Redesigning a minibinder against Demethylmenaquinone methyltransferase, one substitution at a time

The target was demethylmenaquinone methyltransferase from Anaeromyxobacter, an enzyme that carries out a methylation step in making menaquinone (vitamin K2). The sequence used may be only one domain of it.

Target sequence: MSVNVPLPGEAHRASAVRAMFDRIAPRYDLLNRVMTLKVDQAWRRRLLSDLAPKDGERMLDLCAGTMDVADLARRRAPGLRVTGADFSMQMLRRGVEKTALPASQADAMALPFLDARFDLATVTFGMRNLERYEVGLAELARVLRPGGRLGVLEFFRSESRGSRLVHGAYNRLALPVLGRVLSPDPEAYRYLVASMERFASRAEFEEAARRAGFREVRGETLFPGVCGLVTAVRA

The binder was a minibinder of 83 residues, and it began as follows.

Starting binder sequence: MEREIEVLGLILRFRNNPEYPNEIELHVFDNEYKIGVVIEFPIDKYSEEEIWEAVERYLKFQNFTEEERERVREVFEKLIKEL

Modelled complex:
């Protein structure tokens, strides 16, 4: 019995993260809509304005969840060839039901796509969930063509007292309350907070992107100070 | 043109892209109509080994054993030879 159990270390951790997102998928869009600030929608709009997807381009929306970014990109450029990719089958099913856009189930650290097939890629609130985000960056560089564009939205670790204060106040007062009321899975909420604290700073992430083969790496902290936007170009 | 074969609960389906006739779509998905993966490639741009490597990354993600992956590869090779 035990001899036949496949227990690879990295595959096991990836499966655990996938199972967690499957549990919260039905409520994910609800949480975003009930948040009174709607700031996450503004972040996604800013990401796409910076990347400027165009008709005829091929886009990967990686860690797509329910595919809000893919959908917004397609509405802005109706001839865009966009596909969503995510670990969670349940998130993707909801995204396909909502958007009718193509989807693939994928591990960001071993993408089932060919080299240099995409003109641009996005990762929104997914990089901090990877066991080794540097491997995810290498895969993004591999599937993007030279000159292809990358855009990342993420909750990077705080680099300053001002950013830490905003992050800390939000985490202490607003996010925990909203998370408990809007999510019946306290493991998902605790994971969110812990992953934000353990993840790379924006500066560390930018340097990792340069090591992975990206140039023109630019970062910005977005209002109210908890989210960072990083853009880059595949060399 | 469309061809498909089932192996180990997966469907492997090759077809021409309906909007881009010089591109092939390889669909690999669970027989119960679950979302799988779609690998798109232009005709004559990638080797069979490169395409297989993309399929194998998906199979590893789905926890197929080396023996199972070899069985899928045999079906893949038969299917791609018919193109």

All structures and binding effects described here were computed from models, and none has been tested by experiment.

The site on the target had three parts. One was basic, formed by Arg58, Arg81 and Arg117. Another was greasy: the loop from Ala110 to Leu114, and Met89, Leu92 and Val96 on a helix. Between them ran the strand residues Ala103, Ser104 and Gln105, which offered backbone for hydrogen bonding. In the starting model, the binder's Glu23 and Glu40 faced the arginines, its strand 4 and the loop before it lay along the middle, and its helix 1 covered the greasy loop. Each mutant below was compared with the working design, the best binder found up to that point.

The opening mutant was E23W/G36Y. Glu23, on strand 3 of the binder, had formed salt bridges with the target's Arg58, Arg81 and Arg117, while Gly36, in a loop, had shared a backbone-to-backbone hydrogen bond with Gln105. With both substitutions made, the binder was predicted to grip the target more loosely than the working design did, so the working design stayed as it was. Trp23 still packed against the three arginines, and Tyr36 kept its backbone bond while adding contacts to Met89 and Ala103. The likely weakness was the lost negative charge in front of three positive ones, though the pair was not separated.

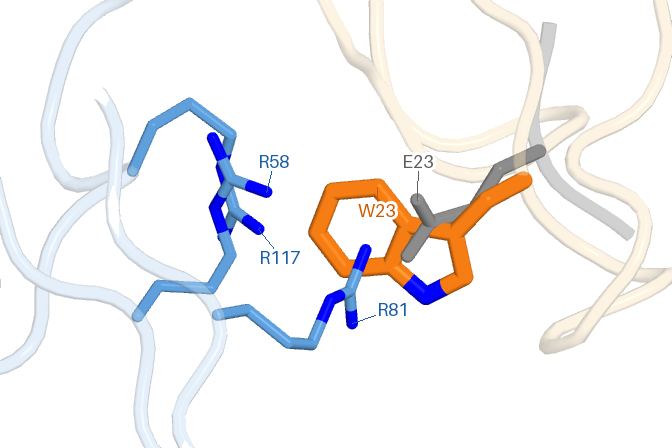
Close-up of E23W, with the old side chain in gray, the new one in orange and the target's Arg58, Arg81 and Arg117 in blue. In every panel, a dashed line is a polar contact in that particular model; a bond that most other predictions lack is treated as absent in the text.

Next came E50L. Glu50 sat on helix 1 and made only slight contact with the target's Leu114. If this substitution was made, the model expected the binder to bind the target worse, and it was not kept. Leu50 touched Leu114 no more than Glu50 had. The changes were in its neighbors: Ile51 of the binder moved onto Leu114, while Phe41 and Tyr46 lost their packing there and Tyr46 lost its hydrogen bond to the backbone of Asp115. Those losses may account for the result.

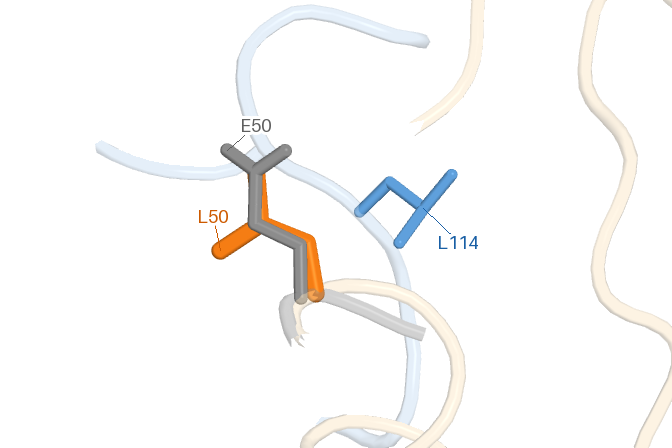
Close-up of E50L beside the target's Leu114.

The same position was then given a positive charge, E50R, again replacing a glutamate that only grazed Leu114. Mutant E50R; predicted target binding diminished, and the working design was unchanged. Arg50 had the same faint contact, and the neighboring gains and losses matched those seen with leucine. Since a greasy and a charged side chain gave the same picture, the disturbed neighbors seem a likelier cause than the character of residue 50 itself.

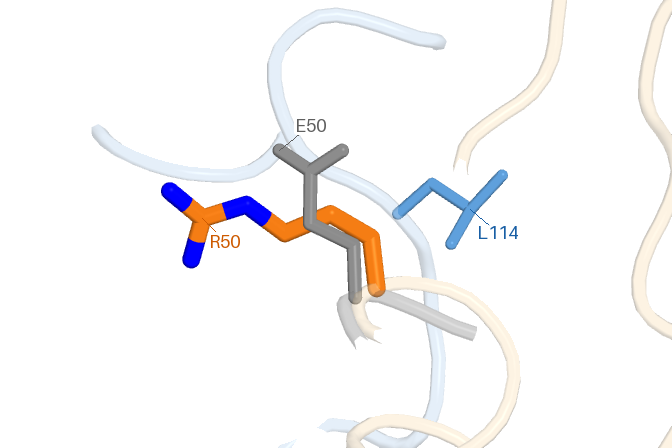
Close-up of E50R beside the target's Leu114.

E23D/F61W followed. Glu23 held its three arginines, and Phe61, on helix 1, packed against the target's Arg18, Phe87, Gln105, Ala106 and Asp107. A quick pass on the pair suggested that it would hurt binding, and it was set aside. Asp23 kept salt bridges with Arg58 and Arg81 but not Arg117, and Trp61 kept every neighbor except Arg18. Elsewhere, Gln62 lost its hydrogen bond to Gln105. Aspartate's shorter side chain may explain the missing salt bridge, but the share of each substitution is unknown.

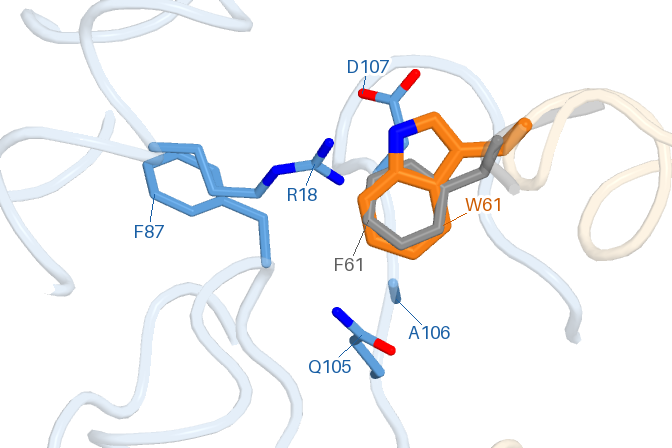
Close-up of F61W with the target's Arg18, Phe87, Gln105, Ala106 and Asp107.

R57F turned to another helix 1 residue. Arg57 packed on Ala110 and Leu111 and made hydrogen bonds to the backbone of Leu111 and Phe113, although it sat close to another positive charge, the target's Arg142. Once the substitution was made, the binder was predicted to hold the target far more loosely than the working design did, and Arg57 was retained. The model gave no reliable placement for the mutant, so its contacts cannot explain the drop. It can only be noted that phenylalanine's side chain has no group able to replace arginine's hydrogen bonds.

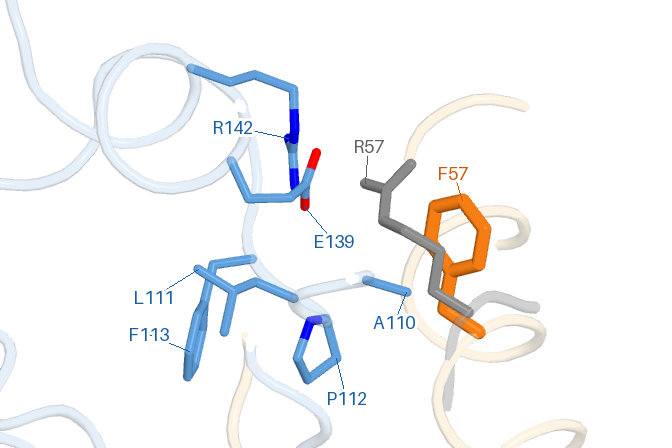
Close-up of R57F with the target's Ala110, Leu111, Pro112, Phe113, Glu139 and Arg142.

In I39V/E40Q, two neighbors on strand 4 changed. Ile39 packed on the target's Leu114. Glu40 formed salt bridges with Arg58 and Arg81, and its backbone hydrogen-bonded to Arg117. With these two changes the binder was expected to bind the target worse, and neither was carried forward. Val39 still reached Leu114, and Gln40 kept the backbone bond and a hydrogen bond to Arg58, but the salt bridges were gone. A neutral side chain facing arginines is a plausible cause, although the smaller Val39 may have contributed.

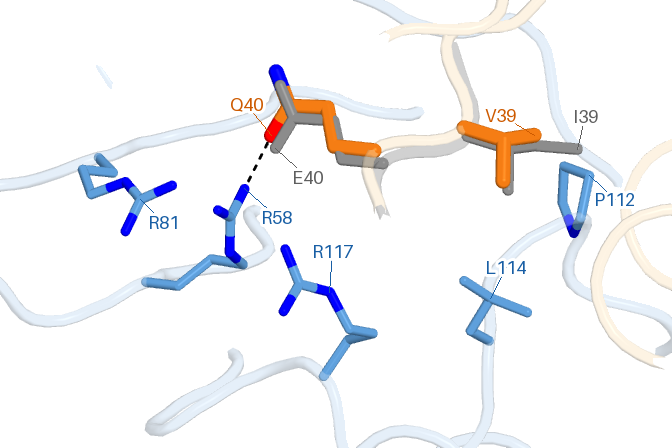
Close-up of I39V and E40Q with the target's Arg58, Arg81, Pro112, Leu114 and Arg117.

R57M replaced the same arginine, with its packing on Ala110 and Leu111 and its hydrogen bonds to the loop backbone, by a flexible, uncharged side chain. Mutant R57M; predicted target binding strongly diminished, and the working design stood. Met57 packed on Ala110 and Pro112 but made no hydrogen bonds. Removing the like charge near Arg142 evidently did not make up for this in the model, and the lost polar contacts are the likely reason.

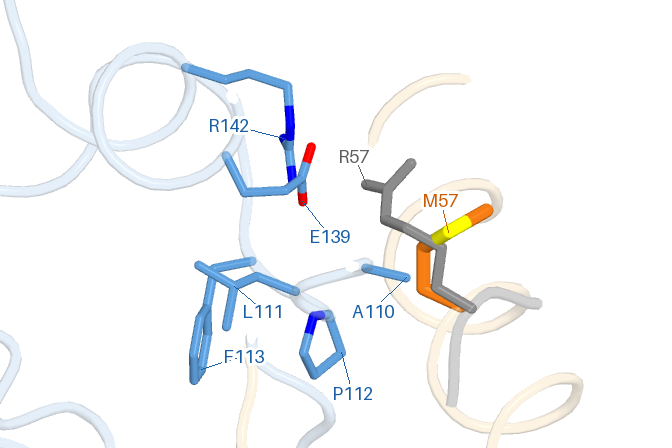
Close-up of R57M with the target's Ala110, Leu111, Pro112, Phe113, Glu139 and Arg142.

A54R/N63F was next. Ala54, on helix 1, packed on the target's Pro112 and Phe113, while Asn63, in a loop, scarcely met Ala11 and Arg18. The pair seemed, on a quick computed pass, to hurt binding, and it was not adopted. Arg54 gained a good deal on paper: packing on Leu114, a hydrogen bond to the backbone of Phe113 and a salt bridge with Asp115. Phe63 added nothing clear. However, Arg57 lost its packing on Leu111 and its bond to Phe113's backbone, and Arg54 stood near Arg142, a like charge. Crowding of Arg57 by the larger side chain is one possible reason.

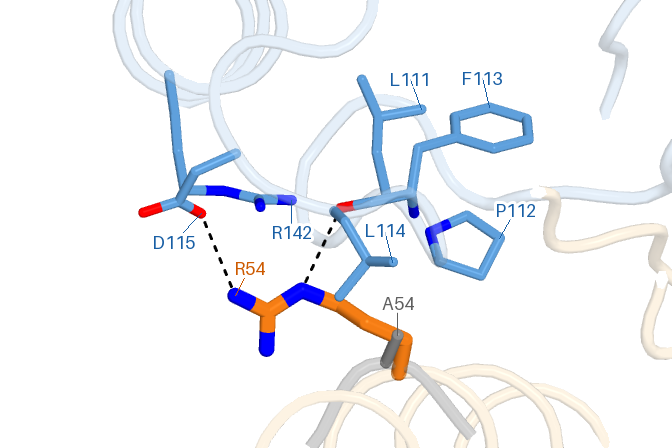
Close-up of A54R with the target's Leu111, Pro112, Phe113, Leu114, Asp115 and Arg142.

R57A cut the arginine, and with it the packing and backbone hydrogen bonds described above, down to a methyl group. Once this was done, the binder was predicted to grip the target more loosely than the working design did, though the drop was not as large as with phenylalanine or methionine. Arg57 therefore remained. Ala57 packed only on Pro112. As with methionine, the loss of the arginine's hydrogen bonds fits the result.

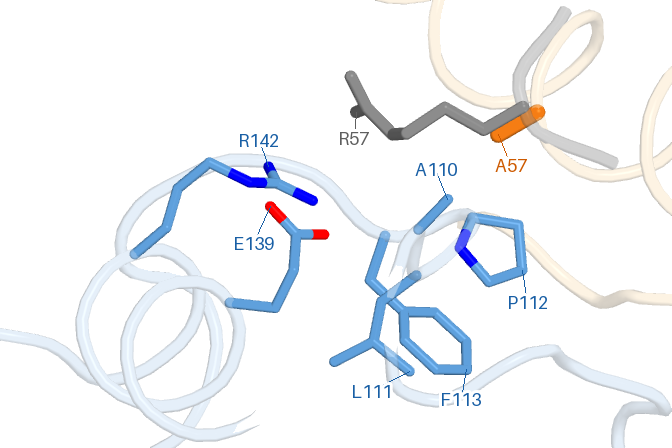
Close-up of R57A with the target's Ala110, Leu111, Pro112, Phe113, Glu139 and Arg142.

N17H/I39L came after it. Asn17, in a loop, lay at the edge of contact with the target's Arg81, and Ile39 packed on Leu114. With both in place, the binder was expected to bind the target better, so His17 and Leu39 became part of the working design. His17 still had only a marginal contact with Arg81, while Leu39 now packed on Phe113. Leucine may have suited this greasy patch better, but the two substitutions were never tried apart, so neither can be given the credit.

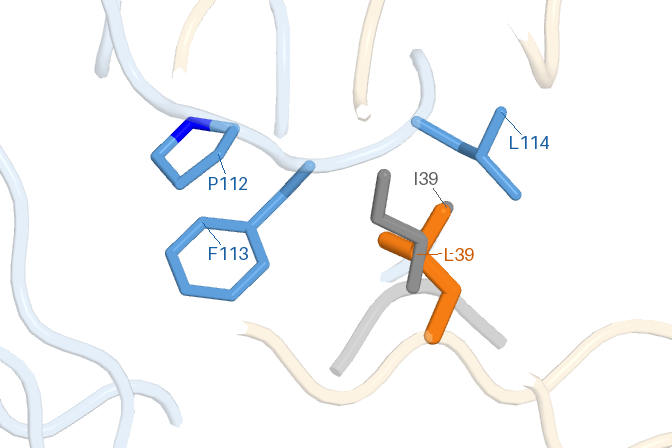
Close-up of I39L with the target's Pro112, Phe113 and Leu114.

On this new background, Y33M/E40P was modeled. Tyr33, in a loop, packed on the target's Arg93; Glu40 held Arg58 and Arg81 by salt bridges and Arg117 through its backbone. Mutant Y33M/E40P; predicted target binding diminished, and the working design was kept. Met33 packed on Met89 instead, with a backbone hydrogen bond to Arg93. Pro40 kept the backbone bond to Arg117 but had no charge to offer the other arginines, which is a likely part of the cause.

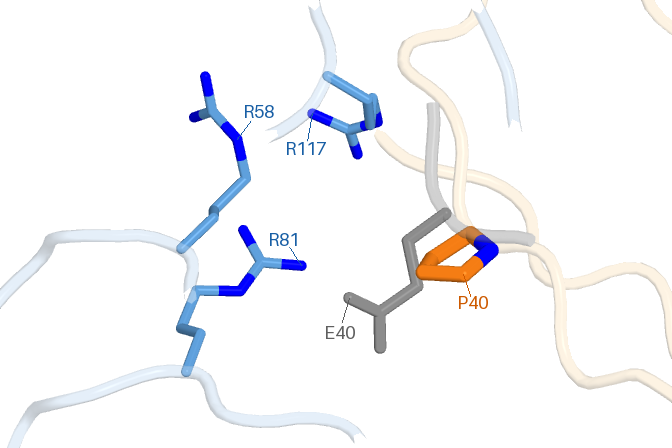
Close-up of E40P with the target's Arg58, Arg81 and Arg117.

Y33F/P42G removed Tyr33's hydroxyl group and, on strand 4, Pro42, which packed on Arg117. If both were made, the model expected worse binding, and both were dropped. Phe33 shifted from Arg93 to Met89, and Gly42 had no lasting contact with the target. The lost packing on two arginines may explain the result, but the two effects cannot be divided.

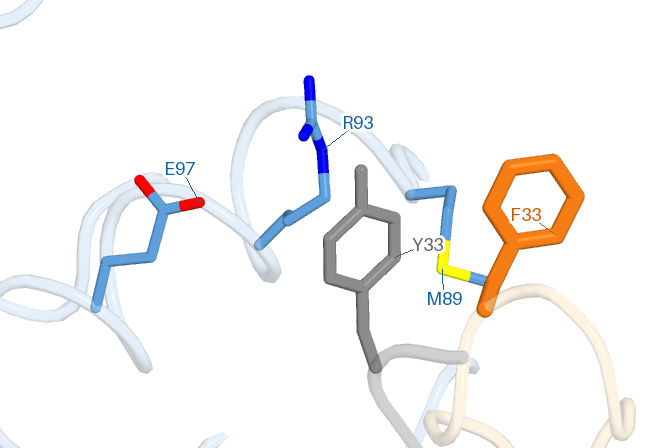
Close-up of Y33F with the target's Met89, Arg93 and Glu97.

I35L/V38Y followed. Ile35, in a loop, packed on the target's Met89, Leu92, Arg93 and Val96, and Val38, on strand 4, made a backbone hydrogen bond to Ser104. A quick pass on the pair suggested that it was binding-neutral, and the working design was not changed. Leu35 kept all its neighbors but Val96, and Tyr38 kept the backbone bond while packing on Pro102. Phe61, meanwhile, lost its contact with Ala106. Small gains and losses may simply have balanced.

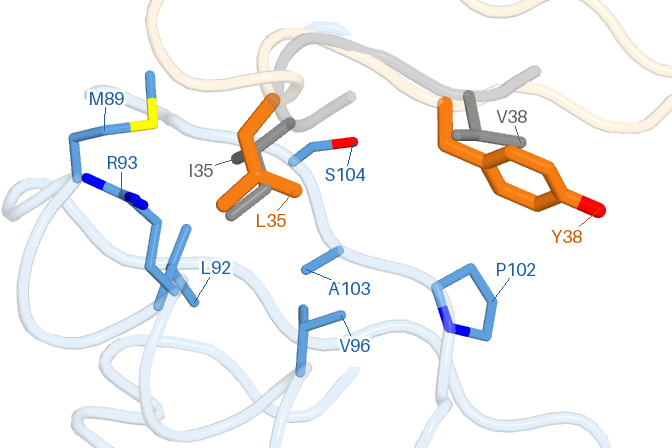
Close-up of I35L and V38Y with the target's Met89, Leu92, Arg93, Val96, Pro102, Ala103 and Ser104.

Y33M was then made alone, replacing the tyrosine that packed on Arg93. Once it was made, the binder was predicted to hold the target less tightly than the working design did, and Tyr33 stayed. Met33 packed on Met89 rather than Arg93. This showed that the methionine was unfavorable in the model even without E40P, perhaps because it lacks an aromatic ring to set against the arginine.

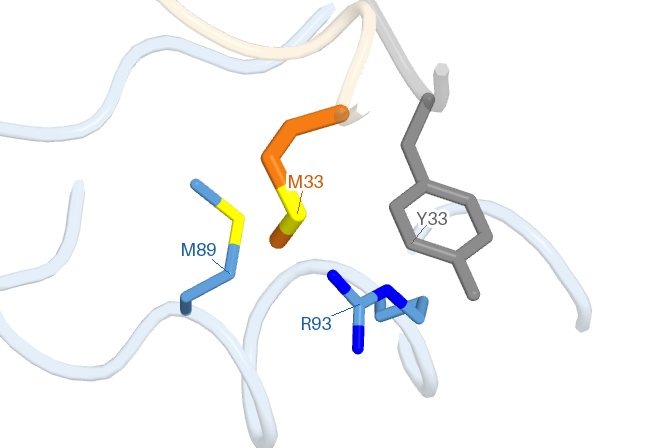
Close-up of Y33M with the target's Met89 and Arg93, the old binder laid onto the new pose.

Y58W concerned a tyrosine on helix 1 that made only marginal contact with the target's Gln105 and Pro112. Mutant Y58W; predicted target binding enhanced, and Trp58 joined the working design. The new side chain hydrogen-bonded to the backbone of Gln105 and packed on Pro112. Tyr33 also gained a hydrogen bond to Glu97, and Leu39 packed on Leu114. Some backbone hydrogen bonds from Gly36 and Val38 were lost, so the change was not all gain, but the larger aromatic side chain probably filled its place better.

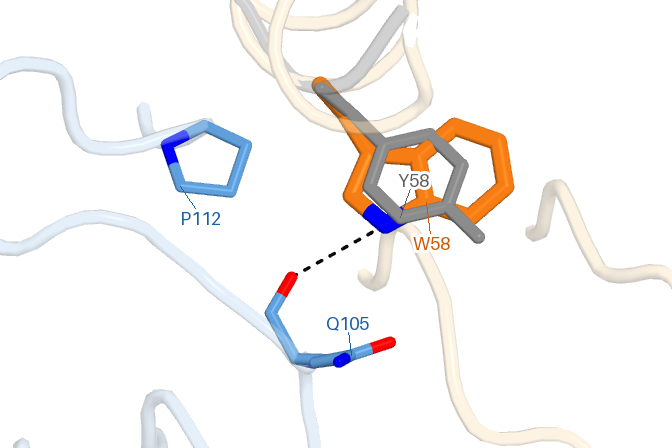
Close-up of Y58W with the target's Gln105 and Pro112.

V38Y/F61L was built on that design. Val38 now packed on Pro102, and Phe61 on Phe87, Gln105, Ala106 and Asp107. With both changes, the binder was expected to bind the target worse, and they were not carried forward. Tyr38 packed on Pro102 and regained the backbone bond to Ser104; Leu61 lost Asp107, and Tyr33 lost its contacts with Glu97. V38Y had been part of a neutral pair earlier, so the loss of the aromatic ring at 61 is the likelier cause, though this was not isolated.

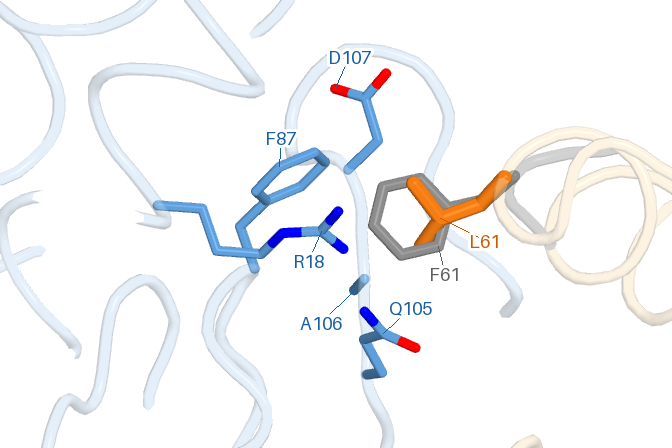
Close-up of F61L with the target's Arg18, Phe87, Gln105, Ala106 and Asp107.

E40P was also made alone, again removing the side chain that held Arg58 and Arg81. A quick pass suggested that it would hurt binding badly, and Glu40 was kept. Pro40 retained only the backbone bond to Arg117, and Tyr33 lost Glu97. The missing negative charge is the simplest explanation.

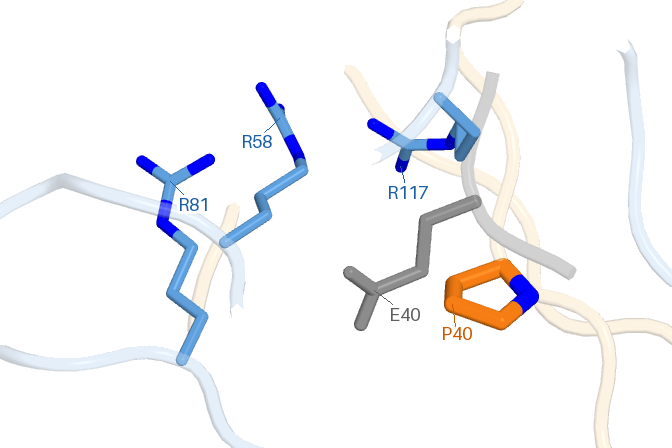
Close-up of E40P with the target's Arg58, Arg81 and Arg117.

The best design overall was therefore the one carrying N17H, I39L and Y58W, predicted to bind better than the starting binder.

Final binder sequence: MEREIEVLGLILRFRNHPEYPNEIELHVFDNEYKIGVVLEFPIDKYSEEEIWEAVERWLKFQNFTEEERERVREVFEKLIKEL

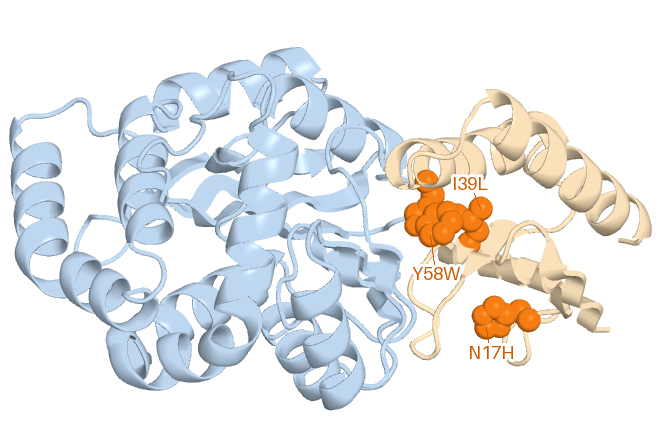
The whole final complex, with the target in pale blue, the binder in pale orange and the side chains that differ from the start as orange spheres.

Taken together, the predictions favor a binder that meets this target's arginines with negative charge. Position 40 calls for glutamate: proline alone was strongly unfavorable there, and glutamine did poorly alongside another change. Glutamate also looks best at 23, though tryptophan and aspartate were tried only in pairs. Position 57 wants an arginine that can hydrogen-bond to the backbone of the greasy loop, since phenylalanine, methionine and alanine all lowered predicted binding. Position 33 favors tyrosine, near Arg93 and Glu97. Position 58 favors tryptophan, against Pro112 and Gln105. Phenylalanine seems to suit 61, and leucine may suit 39, but both rest on paired changes. Positions 35 and 38 appeared more tolerant, at least when changed together. What to avoid, on this evidence, is giving up charge in front of Arg58, Arg81 and Arg117, trading Arg57 for a side chain without hydrogen bonds, and altering Glu50, whose replacements went with lost contacts nearby. A large charged residue at 54 is also doubtful, since new contacts there did not bring a better prediction.